The binder, a nanobody, covered a surface of short helical stretches and their adjoining loops on a bacterial PIN domain-containing protein. This surface mixed aliphatic and aromatic side chains with threonines and other polar groups. All structures and outcomes described here were predicted by computation, and none was tested in the laboratory.

Target sequence: MTGLDTNVLLRYLTQDDPAQFRRAAALIDEVVARGERCAIGVVVCCELVWVLRDKYGADRATVAGVLEAILRTTHFVVEDKDLVRRALEDYRRGPGDFADYLMGWRNRRAGCESTATFDRALKGSDLFVLL

Starting nanobody: QVQLQESGGGLVQAGGSLRLSCAASGYISNIILMGWYRQAPGKEREFVAAIFGSGFAFYADSVKGRFTISRDNAKNTVYLQMNSLKPEDTAVYYCAALVLGKNSKRYWGQGTQVTVSS

Computed backbone of the complex, before any changes:
């Protein structure tokens, strides 16, 4: 199983660098041909969201669509996939950031009753308590 | 299992305009991105513009402000409106689609020639 870093995944998805896309696609094709899968960590999911929003200027609906497509991809193994999916649901319905919702879900799985935050955008989530 | 059909290429004078089309058919439900790439003789294929299913578009710096990509989801077609064309825009233009899902794969069209004369 081979892990994908954020830039490899980004070039594969956006394809705006043809040389890097060819190399990323060749790697992914080789891994799948061996009967293996590619691992995508939660850090990579969060970095991808940030890059699409900040560097590409993508809106929330676009970012959510990309994450959904990644979650549907059978040869991608997403770390904490169930929590990533719940964070994606929260991201679609509320004004908070994807990484914050994911952090809140991961803290809850770790046994936290809530996550303390100064970010008022998170006030609608049961995962958080505002200070 | 995705077929891409390009159209709209041709010869145009510098400063002129062309509109390219790319129609997708086959197993199209998992296309997340469609875009345009170009290759001039002796050069590597380069990115021009791409658009997500959401309608969000992004561009190479060399074409920003002159080219516009758009899509008609009902027709599964993307368009590249190319304005203020320059001789350096001369290339074969390729449509591409990225499918994610059970079969993550990039598909290419056959290419359409764009020639910009001085």
């Amino acid at each position: 199983m081979t892990g994908l870093d954020t830039n490899v995944l980004l070039r594969y998805l956006t394809q705006d660098d043809p040389a890097q896309f060819r190399r990323a696609a060749a790697l992914i094709d080789e891994v799948v041909a061996r009967g293996e899968r590619c691992a995508i960590g939660v850090v990579v999911c969060c970095e991808l969201v940030w890059v699409l929003r900040d560097k590409y200027g993508a809106d929330r609906a676009t970012v959510a669509g990309v994450l959904e497509a990644i979650l549907r991809t059978t040869h991608f193994v997403v770390e904490d996939k169930d929590l990533v999916r719940r964070a994606l649901e929260d991201y679609r319905r509320g004004p908070g950031d994807f990484a914050d919702y994911l952090m809140g879900w991961r803290n809850r799985r770790a046994g936290c009753e809530s996550t303390a935050t100064f970010d008022r955008a998170l006030k609608g989530s049961d995962l958080f308590v505002l200070l | 299992q995705v077929q891409l059909q390009e159209s709209g290429g041709g010869l145009v004078q510098a400063g002129g305009s062309l509109r390219l089309s790319c129609a997708a058919s086959g197993y199209i439900s998992n296309i997340i991105l469609m875009g345009w790439y170009r290759q001039a003789p002796g050069k590597e294929r380069e990115f021009v513009a791409a658009i997500f299913g959401s309608g969000f578009a992004f561009y190479a710096d060399s074409v920003k402000g002159r080219f516009t990509i758009s899509r008609d989801n009902a027709k599964n077609t993307v368009y590249l409106q190319m304005n203020s064309l320059k001789p350096e825009d001369t290339a074969v233009y390729y449509c591409a689609a990225l499918v994610l899902g059970k079969n993550s794969k990039r598909y290419w069209g056959q290419g359409t020639q764009v020639t910009v004369s001085s």

Residues were numbered sequentially along each chain, without an antibody numbering scheme. Each candidate was made from the best design so far, called the parent sequence, and compared with it.

The first candidate combined N30V and L33F in CDR1. Asn30 had no steady contact, while Leu33 rested on the target's Thr14. Predicted binding dropped, and the complex could not be modelled reliably. A phenyl ring may have been too bulky beside Thr14, although the loss of the polar asparagine could also have mattered.

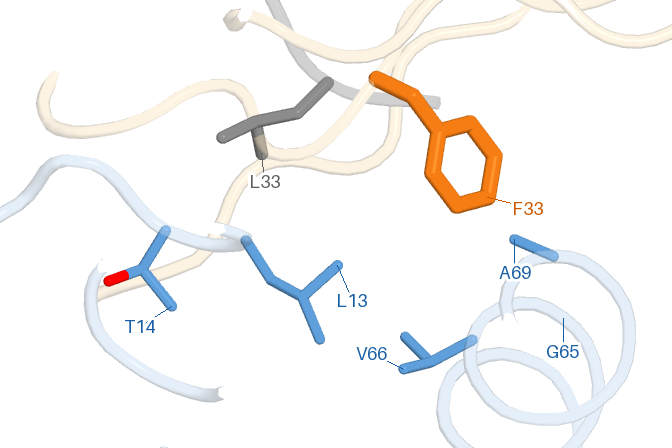
L33F near target Leu13, Thr14 and Val66, with the old side chain gray, the new one orange and target residues blue. The close-ups each come from a single predicted structure, whose polar contacts are dashed; the text goes by what most predictions agree on, which may be fewer bonds.

Next came S54I in CDR2, where serine lay against the target's Thr62 and hydrogen-bonded to it. The prediction was for greatly reduced binding, with no dependable placement of the binder. Isoleucine has no hydroxyl to continue that bond, and its branched side chain probably crowded the site.

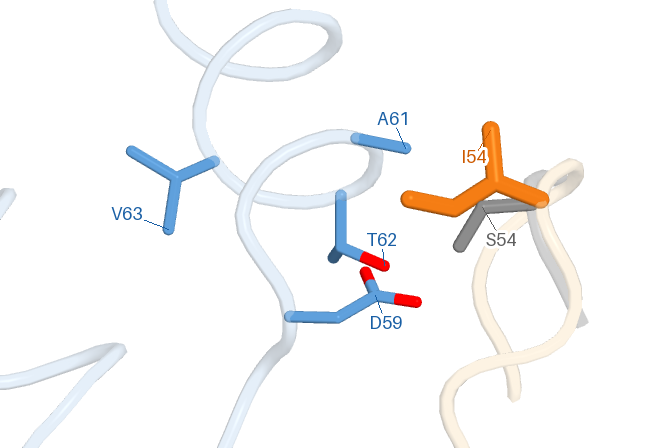
S54I, superimposed on the parent pose, near target Asp59, Ala61 and Thr62.

F52I, F58Y and L98V were introduced together. In CDR2, Phe52 covered the target's Thr62 and Val66, and Phe58 met Thr14, Asp16 and Tyr56; in CDR3, Leu98 touched target Tyr12 and Leu13. The swaps gave a weaker predicted binder of uncertain orientation. The smaller side chains at 52 and 98 may have left gaps, but the individual effects were not separable.

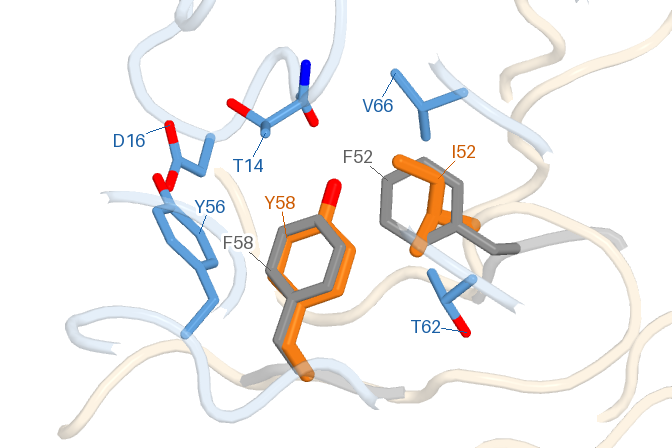
F58Y and F52I, superimposed on the parent pose, with target Thr14, Asp16, Tyr56, Thr62 and Val66.

K105I and R106Y altered CDR3. Lys105 only grazed the target's Tyr12, whereas Arg106 hydrogen-bonded to target Gln15 and lay along Gln15 and Phe21. With these changes in place, computed affinity fell and no trustworthy complex emerged. Losing arginine's long, flexible hydrogen-bond donor was one plausible cause.

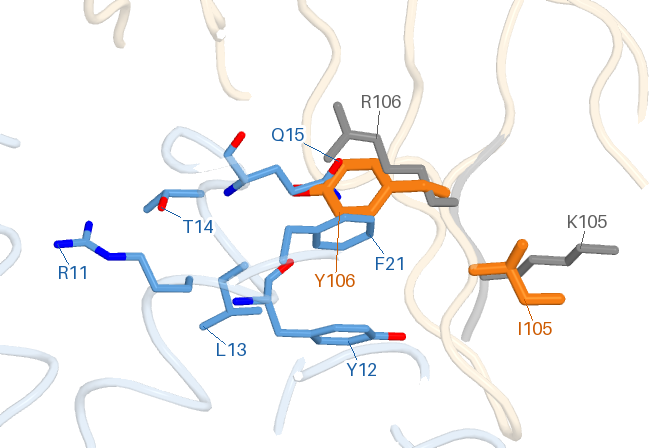
R106Y and K105I, superimposed on the parent pose, near target Tyr12, Gln15 and Phe21.

S54Y replaced the serine bonded to target Thr62, and was paired with L100I at a CDR3 leucine touching target Ala69. In silico, affinity declined steeply relative to the parent sequence, and the binding mode was unresolved. Tyrosine kept a hydroxyl but carried it much farther out, again suggesting limited room at position 54.

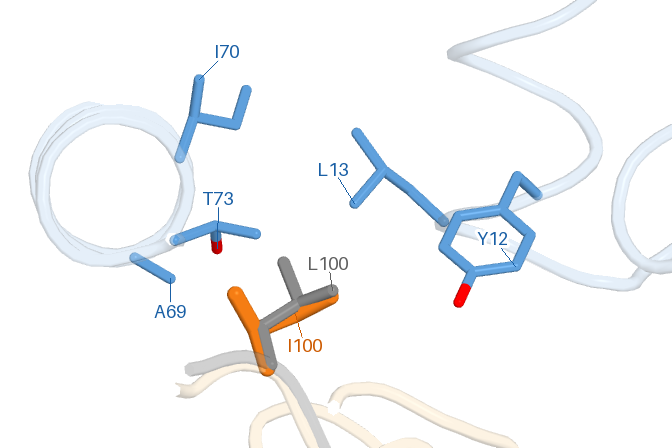
L100I, superimposed on the parent pose, near target Ala69, Ile70 and Thr73.

F52I was then tried with F56L. The binder's Phe52 sat over target Thr62 and Val66, and its Phe56 spread across target Tyr56, Gly57, Ala58 and Thr62. Binding dropped according to the model, which could not position the candidate with confidence. Both replacements were hydrophobic, so the breadth of the flat rings probably counted.

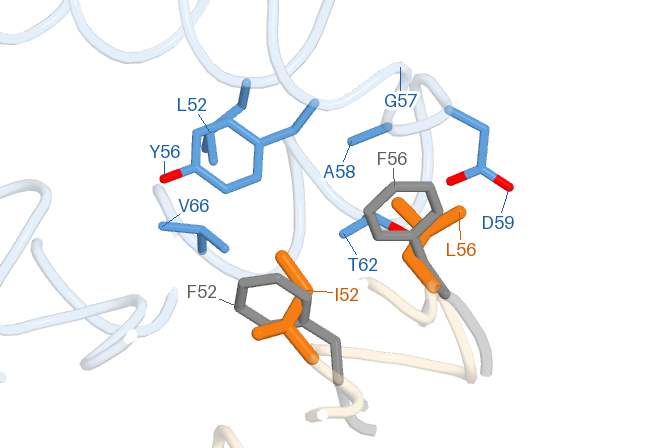
F56L and F52I, superimposed on the parent pose, with target Tyr56, Gly57, Ala58, Thr62 and Val66.

F52D alone replaced the ring over the target's Thr62 and Val66. It was predicted to reduce binding severely, and no reliable arrangement was found. A short carboxylate would cover little of this patch and would be costly to strip of water beside a valine.

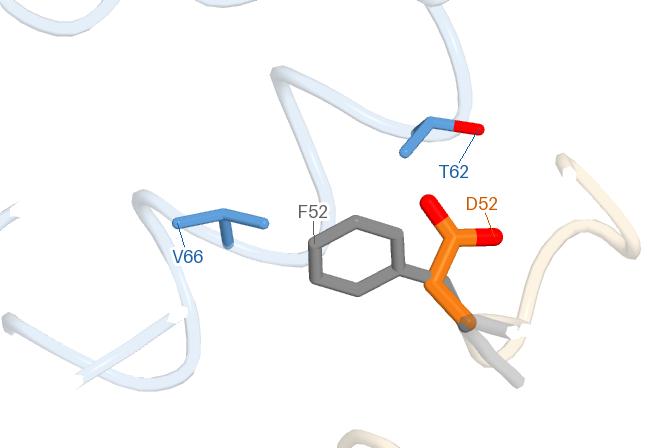
F52D, superimposed on the parent pose, beside target Thr62 and Val66.

K102N changed a CDR3 lysine that only brushed the target's Thr74 and His75. The swap made a stronger predicted binder, which became the parent sequence. Asn102 made only glancing contact with target Arg72 and Thr74, so the contacts did not explain the gain. Removing a positive charge near Arg72 may have helped.

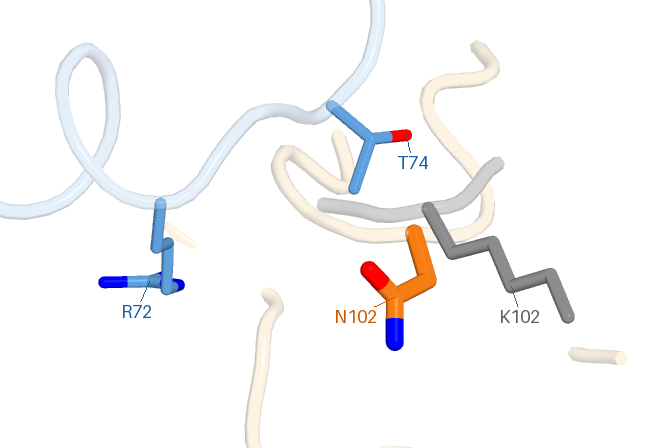
K102N beside target Arg72 and Thr74.

L98S and L100Y replaced the leucines that met target Tyr12 and Leu13, and target Ala69, respectively. When both were put in, predicted affinity fell sharply and the docking became uncertain. Serine would give up nonpolar contact, while tyrosine might not fit against the helix bearing Ala69.

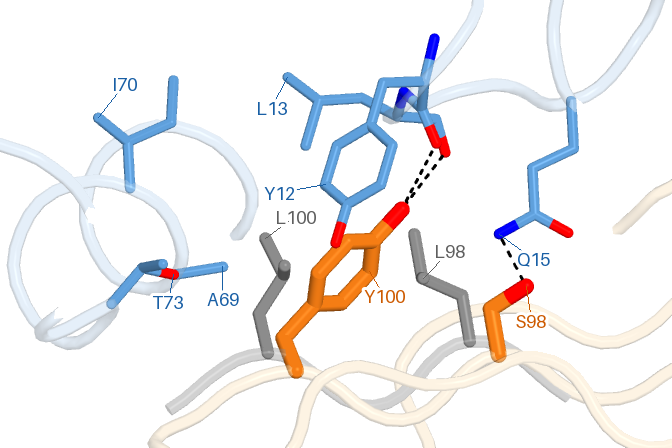
L100Y and L98S among target Tyr12, Leu13, Ala69 and Thr73.

G101V and R106K followed. Gly101 skimmed the target from Arg72 to His75, and Arg106 engaged target Gln15 and Phe21. Computed affinity declined far below that of the parent sequence, without a credible bound structure. Valine may have restricted the loop, or lysine may have failed to imitate the flat guanidinium group despite keeping its charge.

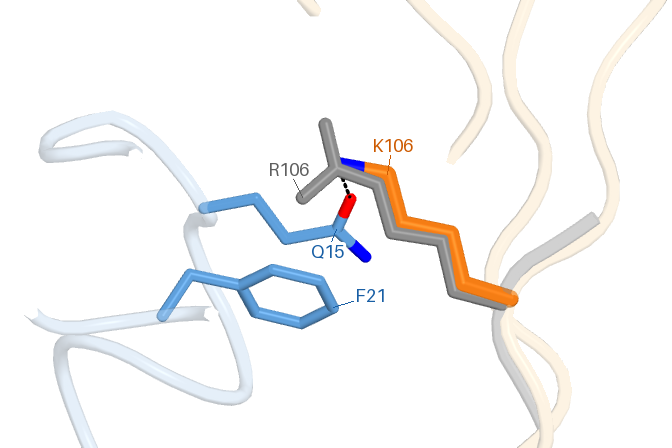
R106K beside target Gln15 and Phe21.

L98F was tried with G101D, changing the leucine against target Tyr12 and Leu13 and the lightly touching glycine. Modelled binding rose, and both changes were carried forward. Phe98 lay against target Tyr12 and Gln15, while Asp101 hardly reached Thr73 and His75. The binder's Asn102 settled onto target Thr74, although Arg106 lost its packing against Gln15. The broader ring was a likely contributor, but this pair did not isolate it.

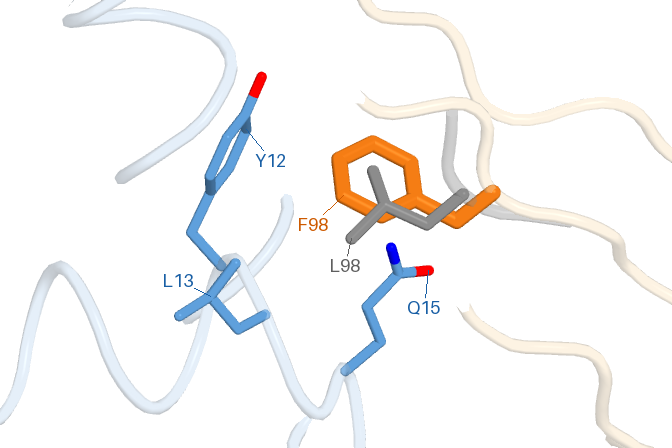
L98F with target Tyr12, Leu13 and Gln15.

I32L, F56L and N102G spanned all three CDRs. Ile32 had marginal contact with target Leu13, Ala69 and Arg72; Phe56 covered the patch from target Tyr56 to Thr62; and Asn102 now hydrogen-bonded to target Thr74. The prediction was for much reduced binding. Leu32 reached target Val66, Leu100 gained Thr73, and Leu56 kept the ring's partners, but Gly102 lost the bonds to Thr74. Those lost bonds or thinner coverage by Leu56 might have been responsible.

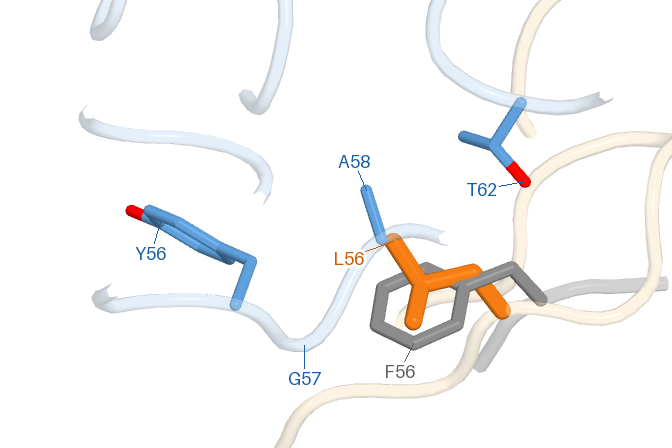
F56L against target Tyr56, Gly57, Ala58 and Thr62.

The next candidate combined F58Y, the reversion D101G, and N102G. Phe58 rested on target Thr14, Asp16 and Tyr56, Asp101 was barely engaged, and Asn102 was bonded to target Thr74. The swaps yielded a stronger predicted binder and a new parent sequence. Tyr58 kept the ring's contacts and added a hydrogen bond to the backbone of target Thr14. The backbones of Gly101 and Gly102 bonded to target Thr73 and Thr74, respectively, Leu100 reached Thr73, and Ser104 bonded to Tyr12 and His75. Adjacent glycines may have let the loop approach more closely. F58Y and N102G had each appeared in a poorer candidate, showing why a group's outcome could not be assigned to each member.

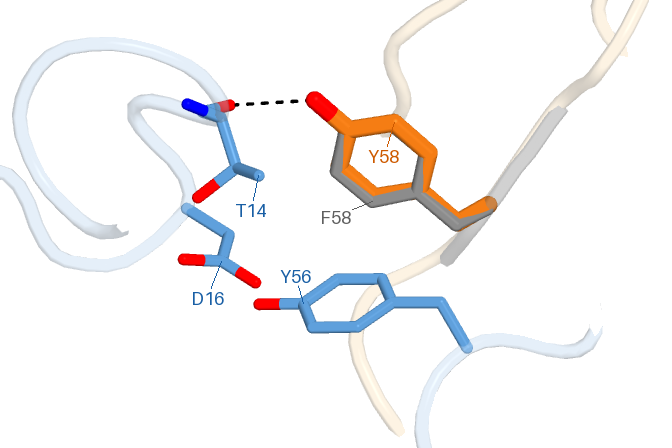
F58Y with target Thr14, Asp16 and Tyr56.

N103R, S104P and R106Y changed the end of CDR3. Asn103 grazed target Thr74 and His75, Ser104 hydrogen-bonded to Tyr12 and His75, and Arg106 bonded to Gln15 and touched Phe21. With these changes, predicted affinity fell. Arg103 remained peripheral, Pro104 leaned on target Thr73 and His75, and Tyr106 retained only Phe21. Nonpolar contact apparently did not repay the lost hydrogen bonds.

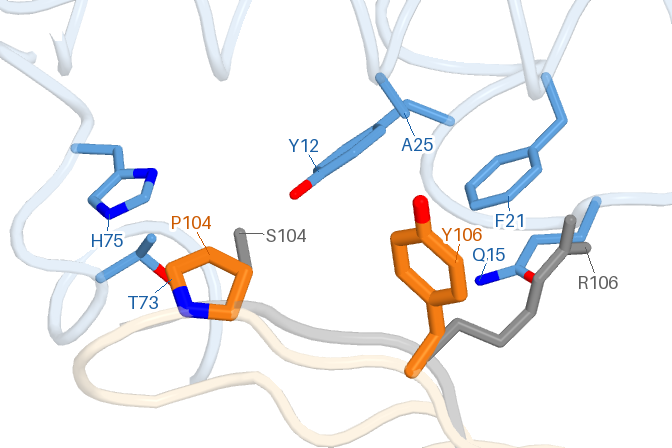
S104P and R106Y near target Tyr12, Gln15, Phe21, Thr73 and His75.

S54T, F98E and S104T replaced the serine bonded to target Thr62, the ring against Tyr12 and Gln15, and the serine bonded to Tyr12 and His75. In silico, affinity declined markedly. Thr54 kept its bond and touched target Ala61. Glu98 bonded to target Gln15 and met Leu13 but left Tyr12, while Thr104 touched Tyr12 without hydrogen bonding. Leu100 exchanged target Thr73 for Leu13. Burying a charge in place of a ring was a probable cost, as were the bonds lost at 104.

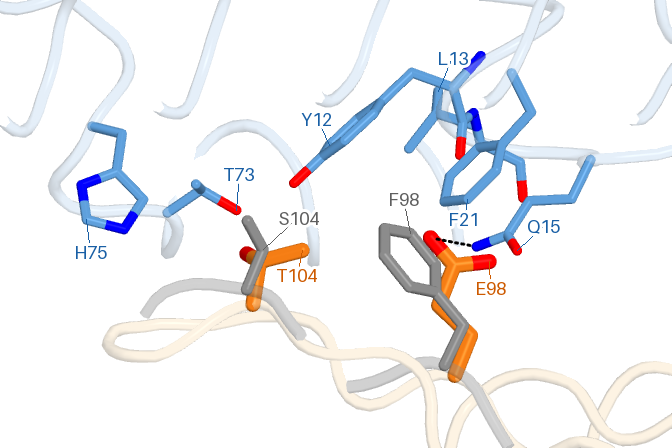
F98E and S104T near target Tyr12, Leu13, Gln15 and His75.

F52I, F56L and R106Y were tried together, removing both rings around target Thr62 and the arginine at target Gln15 and Phe21. Modelled binding dropped steeply, and the binder had no well-defined position. The revised CDR3 apparently could not compensate for disturbing both regions.

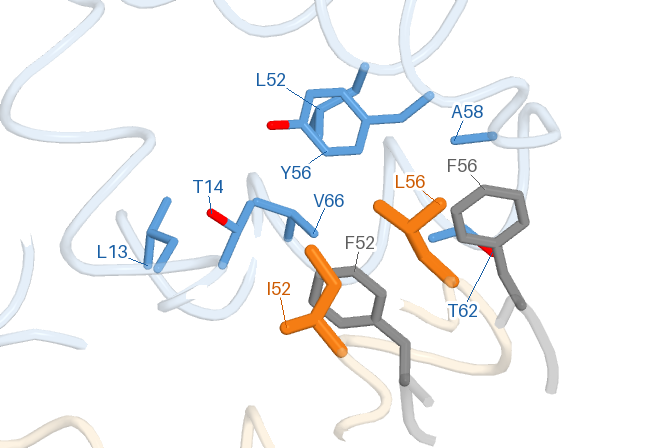
F56L and F52I near target Tyr56, Ala58, Thr62 and Val66.

F98L alone returned leucine to the position where the ring met target Tyr12 and Gln15. It was predicted to reduce binding greatly. Leu98 touched target Tyr12 and Leu13, and framework Tyr37 gained contact with Gln15, but Leu100 lost target Thr73. This single change isolated the value of Phe98, which probably filled the space better and helped to position CDR3.

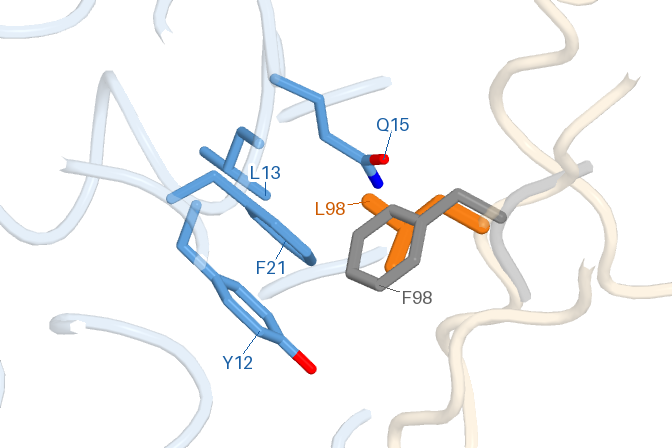
F98L with target Tyr12, Leu13, Gln15 and Phe21.

F56L and R106Y replaced the ring spanning target Tyr56 to Thr62 and the arginine bonded to target Gln15. The swaps left a much weaker predicted binder. Leu56 kept only target Ala58 and Thr62, and Leu33 lost Gln15. Tyr106 bonded to the backbone of target Tyr12 and lay against Tyr12, Gln15 and Phe21, while framework Glu44 formed a salt bridge with target Arg22. These additions evidently did not offset the losses, among them the reduced coverage at 56.

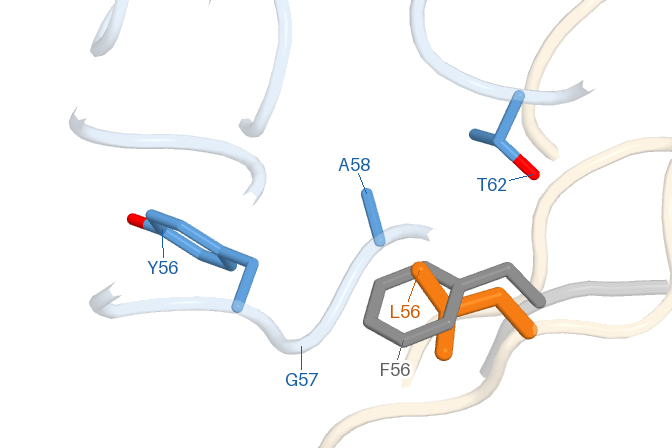
F56L near target Tyr56, Gly57, Ala58 and Thr62.

The best design overall was the candidate made with F58Y, D101G and N102G. It differed from the start by F58Y, L98F and K102G, and was predicted to bind far better, through a confidently modelled interface.

Final nanobody: QVQLQESGGGLVQAGGSLRLSCAASGYISNIILMGWYRQAPGKEREFVAAIFGSGFAYYADSVKGRFTISRDNAKNTVYLQMNSLKPEDTAVYYCAAFVLGGNSKRYWGQGTQVTVSS

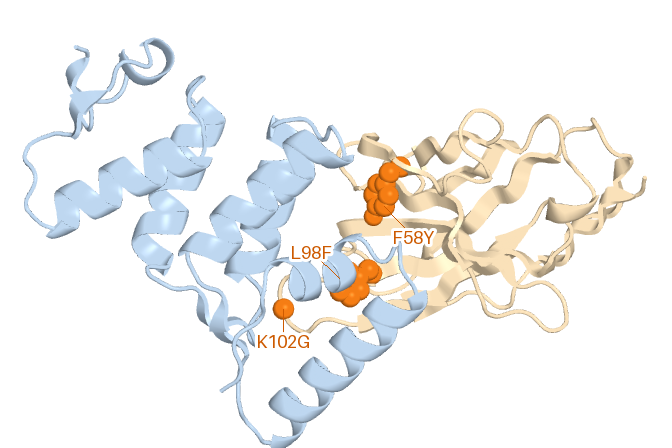
The final complex, with the target pale blue, the binder pale orange and side chains that differ from the start shown as orange spheres.

For this target, the predictions favored broad aromatic side chains at the main packing sites: Phe98 against target Tyr12 and Gln15, Phe52 over Thr62 and Val66, Phe56 across the Gly57 loop, and Tyr58 reaching the Thr14 backbone. Support was most direct at 98 and 52, where single changes were examined. Leu33, Leu100 and framework Tyr37 and Phe47 supplied further packing.

Around these, the predictions favored well-placed hydrogen-bonding groups: a small hydroxyl at 54 for target Thr62, serine at 104 for Tyr12 and His75, arginine at 106 for Gln15, and paired glycines at 101 and 102 offering their backbone to Thr73 and Thr74. They disfavored bulk at 54, lysine at 102, acidic residues at 52 or 98, and aliphatic replacements for the rings at 52, 56 and 98. Every candidate that replaced Arg106 also fared worse, although that residue was never changed alone.